The target is the bacterial flagellar protein FliT.

Target sequence: MNEKFQELKEIYQSIYNNTSEISSLIEKGVIDDIQNILDQRGVLIKKTQEITINISFSEDEKKEINNLIAKIKSIEDDNQEKMEKRKDFIKKELSKLNINQKAITAYKYEKDSDPRLIDSKE

Starting minibinder: MAIDLASMSIEELEEEIEKKKKEFEEMAKEGGNEGDEYFEQFELFKAQVQWQIQLKELLEELAEEKKKKKKKKKK

Predicted complex (target, then binder):
Amino acid sequence: MNEKFQELKEIYQSIYNNTSEISSLIEKGVIDDIQNILDQRGVLIKKTQEITINISFSEDEKKEINNLIAKIKSIEDDNQEKMEKRKDFIKKELSKLNINQKAITAYKYEKDSDPRLIDSKE
Amino acid sequence: MAIDLASMSIEELEEEIEKKKKEFEEMAKEGGNEGDEYFEQFELFKAQVQWQIQLKELLEELAEEKKKKKKKKKK
Repeated sequence: MNEKFQELKEIYQSIYNNTSEISSLIEKGVIDDIQNILDQRGVLIKKTQEITINISFSEDEKKEINNLIAKIKSIEDDNQEKMEKRKDFIKKELSKLNINQKAITAYKYEKDSDPRLIDSKE
Repeated sequence: MAIDLASMSIEELEEEIEKKKKEFEEMAKEGGNEGDEYFEQFELFKAQVQWQIQLKELLEELAEEKKKKKKKKKK
């Protein structure tokens, strides 16, 4: 139990760090990098669930873990608010530019080939 | 990735939130008055899934704007 409690604390600390990195990425407007951090955080969140599912911790250990989670939730709530504002800003800027196709293509080209040009076999 | 949220549709992601919520609620009932601890873990999972929904919606909106520009260009 003591080893599992220490492992759990370390994982939540890593989740805290990833969540703080997401905050930084939103402020910089580097949205593409957020997916990678989310993937890493998702693995960590699953590990916390696996560790806790069949293990009982003391009340002091539970309180310590919940305090870590509360700190993470505080940052996460702020991140969600900032992300909504960032999304609105991006949508507004695209509308002002009358949706410049060059900007969209440059942003997404590596991830999403134009299927109409490739799959049509015309 | 043990949970491949990025590959799920928005409807599947919303279903994952409800499924996980019920799982945590059942664990809270077994633990008696410990429901708040499980609720806190659920809130992190919910935030994870909501991020995937937000990113998927943003990418879909950008793709729709790309299609509109191609349609106007070919007119």

Every structure here, and every gain, loss or tie in binding, is computed rather than measured.

How does binding shift with Q to D at binder position 48 and K to D at 69? Q48 hydrogen-bonds to FliT's R41 and L38 backbone, while K69 has no stable partner. Predicted binding falls, and no reliable pose emerges. Aspartate is shorter and cannot donate hydrogen bonds like glutamine, though either replacement could be responsible.

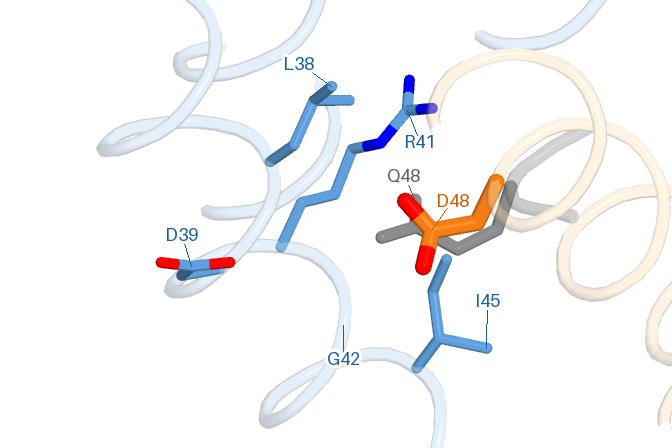
Q to D at 48, with the old side chain gray, the new one orange and target residues, including L38 and R41, blue. Here and below, any dashes link polar atoms that lie close in one sampled model; some don't hold up in repeat predictions, and the text doesn't count them.

Is the binder stronger or weaker with E to K at 37, L to E at 58 and L to V at 59? E37 forms a salt bridge with FliT's K62, L58 grazes its M83, and L59 makes no lasting contact. Neither: predicted binding is comparable to the start. K37 hydrogen-bonds to the target's I55 backbone and E58 pairs with its R86, perhaps offsetting the lost bridge.

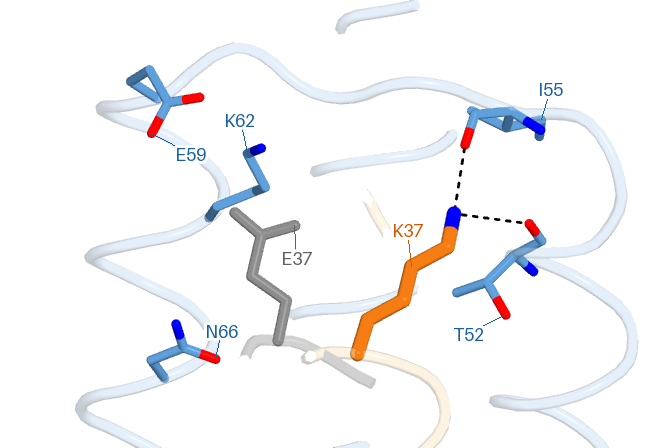
E to K at 37, with target T52, I55 and K62.

Should we expect improvement from F to L at 24 and L to A at 44? F24 rests on FliT's Q49, and L44, in the binder's second helix, sits against its Y12, I69 and I72. No, expect a decline. The binder cannot be placed reliably. Alanine may underfill that hydrophobic patch, but its effect is not isolated.

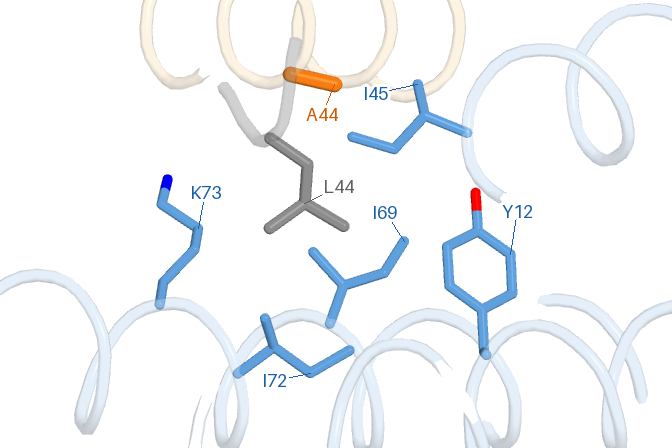
L to A at 44, with target Y12, I69 and I72.

Is affinity gained or lost with I to W at 3 and A to H at 47, which touch FliT's K46 and E76 respectively? Neither; computed affinity is conserved. Both larger side chains keep the same partners, so the extra bulk seems to add little.

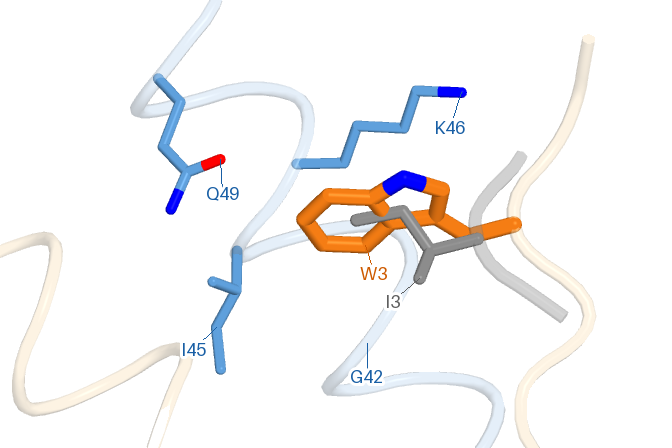
I to W at 3, with target K46 and Q49.

Does affinity improve with L to Y at 44, on that hydrophobic patch, and K to H at 70, which has no regular partner? No, predicted affinity drops sharply. There is no dependable pose to inspect, but tyrosine may be too bulky or polar for the space leucine fills.

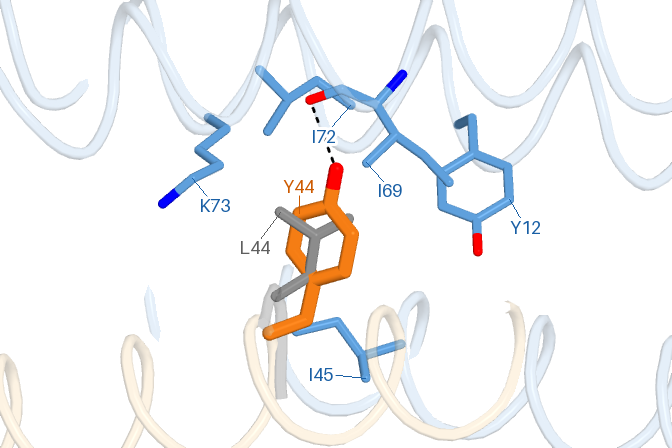
L to Y at 44, with target Y12, I69 and I72.

How does binding shift with E to K at 34 and K to T at 70? Of the two, only E34 brushes FliT, at K62. Modelled binding hardly moves, so the start remains the best design so far. K34 skims the target's T52, I55 and S56 while T70 stays free, so neither seems to add grip.

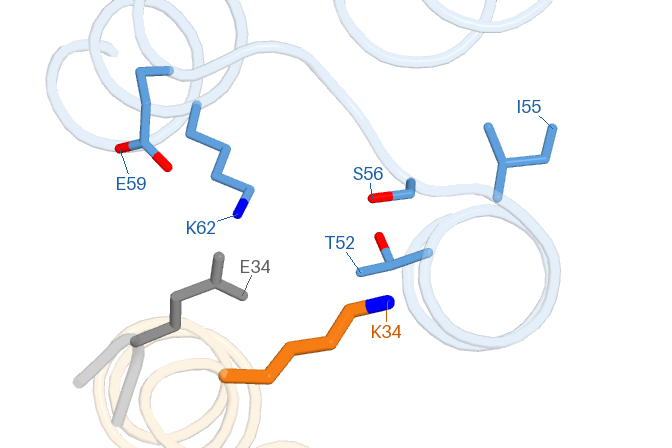
E to K at 34, with target I55, S56 and K62.

Would E to Q at 34 and E to A at 40 make a stronger or weaker binder? E34 lies near FliT's K62, and E40 touches its I69 and forms a salt bridge with its K73. Stronger, by prediction, and both replacements carry forward. Q34 hydrogen-bonds to the target's I55 backbone, and A40 still touches I69. The new bond may help, and the bridge appears dispensable.

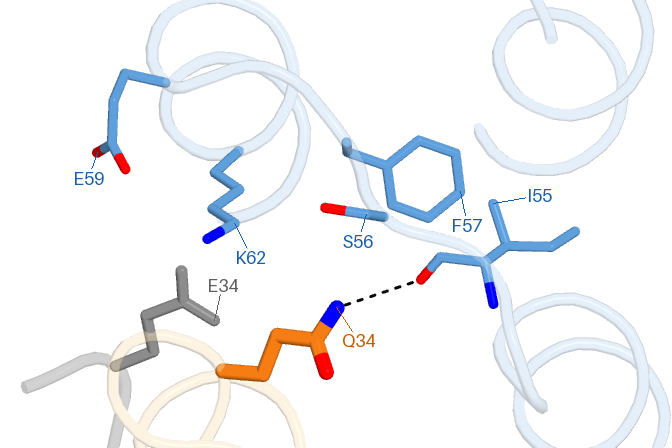
E to Q at 34, with target I55 and K62.

Should we expect improvement from L to Y at 44 and Q to R at 48? L44 now meets FliT's Y12 and I45, and Q48 bonds to its R41 and L38 backbone. No, expect a steep decline. No trustworthy pose forms. Both larger residues may crowd the interface, and arginine would bring positive charge near the target's R41.

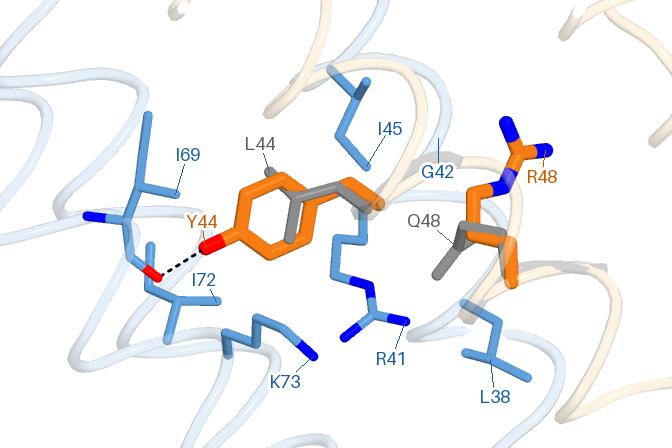
L to Y at 44 and Q to R at 48, with target L38, R41, I45 and I69.

Is affinity gained or lost with Q to D at 34, E to I at 37 and K to P at 72? Q34 bonds to FliT's I55 backbone, E37 grazes its T52 and F57, and K72 brushes its Q101. Predicted affinity rises, making this the best design so far. D34 forms a salt bridge with the target's K62 despite the like-charged E59 nearby, I37 leans on that same lysine, and P72 has no lasting contact. Engaging both the lysine's charge and its hydrocarbon stem may explain the gain.

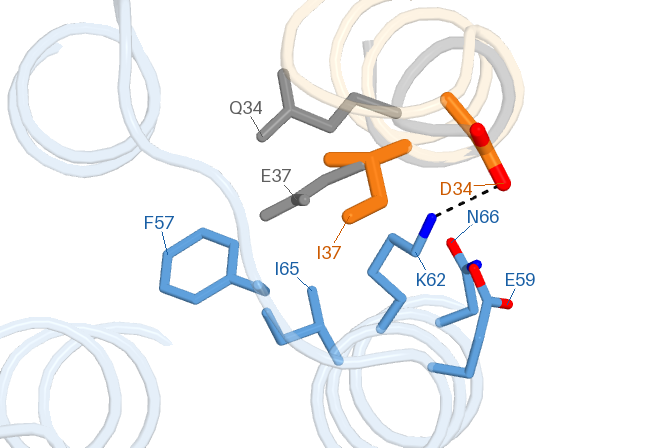
Q to D at 34 and E to I at 37, with target E59 and K62 and the old binder laid onto the new pose.

Does affinity improve with D to Q at 34, Q to H at 48 and Q to L at 54? D34 pairs with FliT's K62, Q48 bonds to its L38 backbone and R41, and Q54 to its Q80 and K87. No, computed affinity plunges. The binder sits differently, with Q34 grazing the target's I69, H48 against its M83 and L54 unpartnered. The lost polar contacts may have kept the helix aligned.

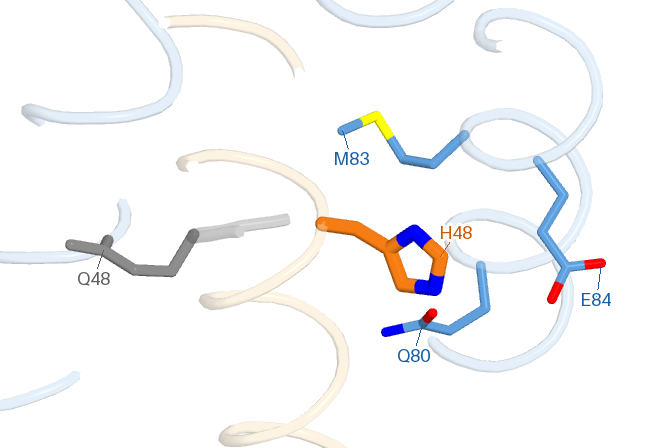
Q to H at 48, with target Q80, M83 and E84 and the old binder laid onto the new pose.

How does binding shift with just D to Q at 34 and Q to L at 54, the partners of FliT's K62 and of its Q80 and K87? Predicted binding shifts far downward, even with Q48 intact. The pose again changes, putting L54 against the target's Y107, K108 and Y109. Glutamine at 34 was acceptable earlier, so suspicion falls on leucine, whose side chain cannot hydrogen-bond.

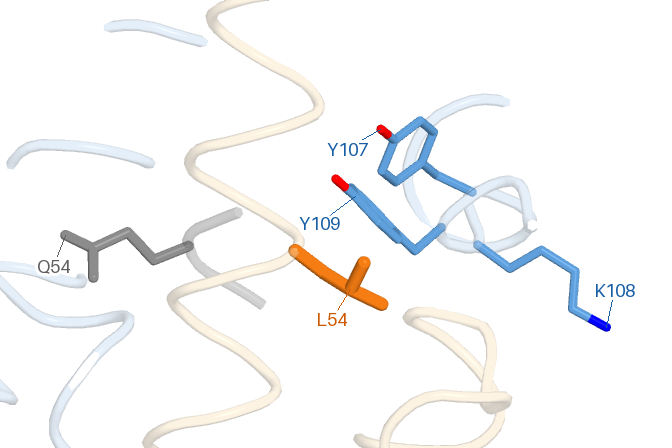
Q to L at 54, with target Y107, K108 and Y109 and the old binder laid onto the new pose.

Is the variant with I to K at 3 and Q to A at 41 stronger or weaker? I3 touches FliT's K46, while Q41 hydrogen-bonds to its Y12, T52 and T48 backbone. Much weaker, as modelled. K3 loses contact, and A41 only skims the target's Y12 and Q49. Losing the glutamine's bonds is the likelier cause.

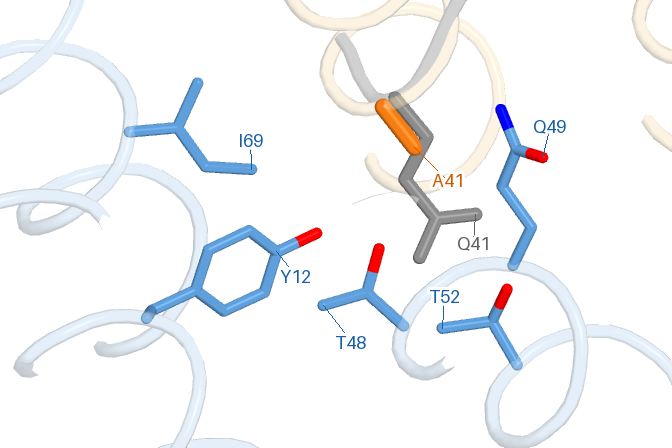
Q to A at 41, with target Y12, T48 and T52.

Should we expect improvement from D to E at 34, I to Q at 37 and L to A at 55? The first two meet FliT's K62, and L55 lies against its Q35 and L38. No, expect a large decline. The pose shifts; E34 keeps the salt bridge, but Q37 makes only glancing contacts and A55 nothing stable. Reduced hydrophobic packing is a plausible reason.

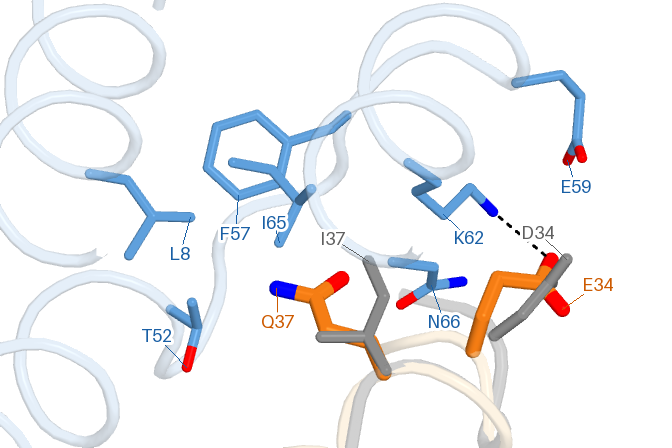
I to Q at 37 and D to E at 34, with target T52, F57 and K62.

Is affinity gained or lost with E to R at 65, which touches FliT's L94, and K to Q at 69, which has no fixed partner? The variant loses predicted affinity. R65 merely brushes the target's S95, and Q69 its Q101. These small contact changes do not clearly explain the loss.

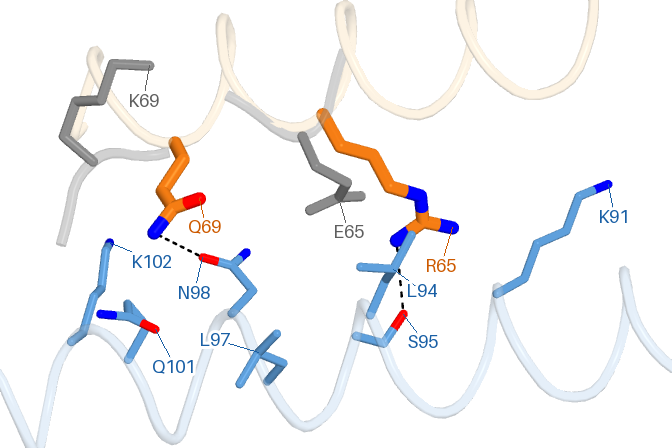
E to R at 65 and K to Q at 69, with target L94, S95 and Q101.

Does affinity improve with Q to D at 48, K to R at 68 and P to N at 72? Only Q48 consistently engages FliT, at L38, R41, G42 and I45. No, computed affinity drops heavily. D48 forms a salt bridge with the target's R41 and bonds to its G42 backbone, while R68 stays free and N72 grazes its N98. The charge pair seems a poor substitute for glutamine's reach and packing.

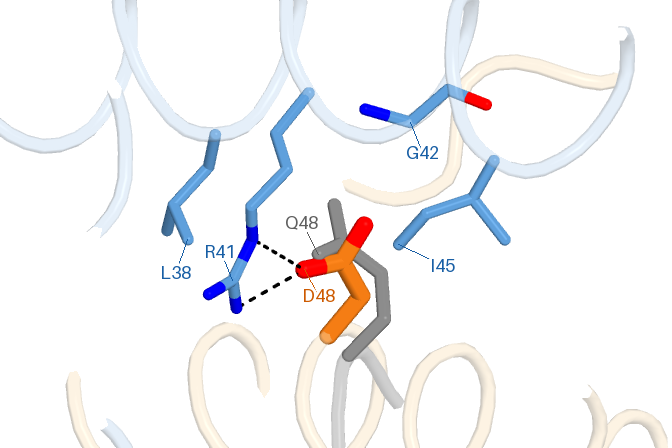
Q to D at 48, with target L38, R41, G42 and I45.

How does binding shift with D to W at 34 and L to I at 58? D34 pairs with FliT's K62, and L58 rests on its I90. Predicted binding falls steeply, leaving no reliable pose. Tryptophan trades charge for bulk and isoleucine suits helices less well than leucine, so either could contribute.

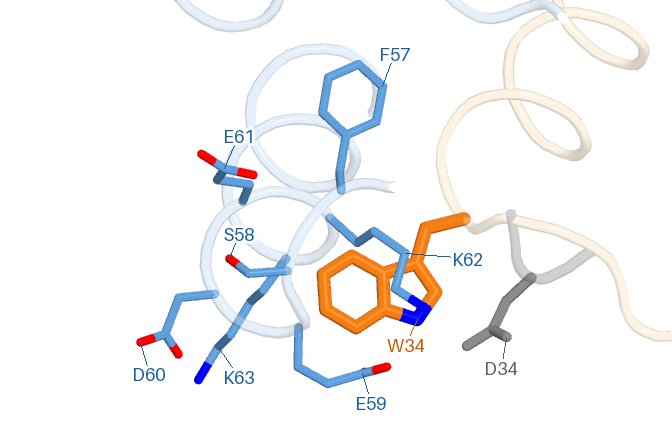
D to W at 34, with target F57, E59 and K62 and the variant laid onto the earlier design's pose.

Would D to Q at 34 and W to A at 51 make a stronger or weaker binder? D34 pairs with FliT's K62, while W51 contacts its I22, I26, I34, L38, Q80 and M83 and hydrogen-bonds to its E76. Stronger, by prediction, and both replacements are kept. Q34 bonds to the target's T52 and I55 backbone, while A51 hardly reaches FliT. Elsewhere, binder Y38, L44 and A47 gain packing against target T52, I45 and K73 respectively. Removing the large ring may let the helix settle, though neither replacement is tested alone.

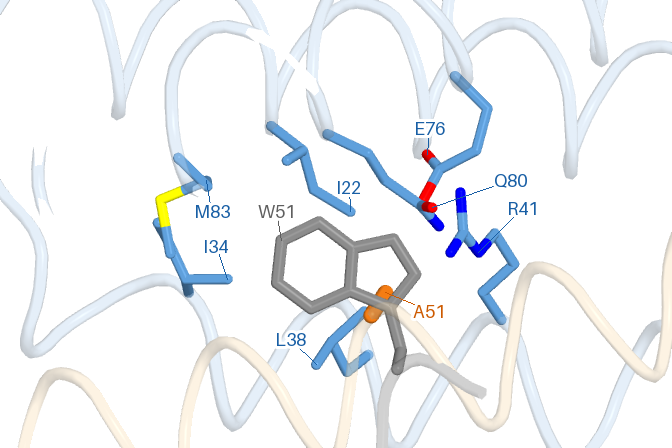
W to A at 51, with target I22, I34, L38, E76 and M83.

This variant is the best overall, with a confidently modelled interface and far better predicted binding than the start. It carries E to Q at 34, E to I at 37, E to A at 40, W to A at 51 and K to P at 72.

Final sequence: MAIDLASMSIEELEEEIEKKKKEFEEMAKEGGNQGDIYFAQFELFKAQVQAQIQLKELLEELAEEKKKKKKPKKK

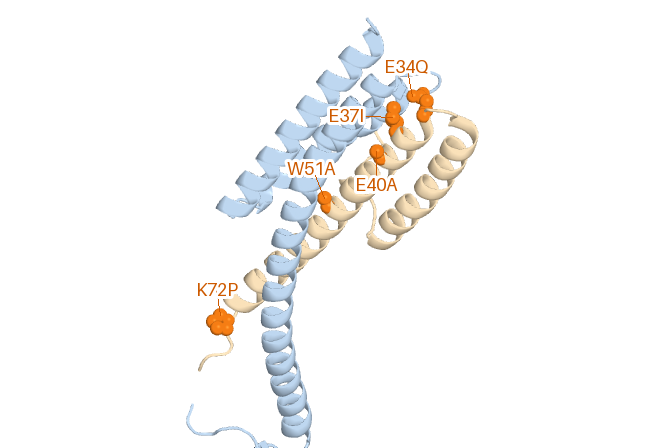
The final complex, with FliT pale blue, the binder pale orange and side chains that differ from the start as orange spheres.

The predictions favor a long binder helix that combines hydrogen bonds with moderately sized hydrophobic side chains. Glutamines at 41, 48 and 54 supply the bonds, to FliT's Y12 and T52, its L38 and R41, and its Q80 and E84 respectively. Leucine at 44 fits the target's Y12, I45, I69 and I72, leucine at 55 covers its L38, and isoleucine at 37 meets its F57, K62 and I65. Position 34 suits glutamine reaching the target's backbone, or aspartate paired with its K62. Alanine suffices at 40 and 51, so even a residue with many contacts can be dispensable.

The predictions disfavor variants that replace the glutamines at 41, 48 or 54, shrink or enlarge L44, trim L55, or put tryptophan at 34, though each of those changes comes with others that may share the blame.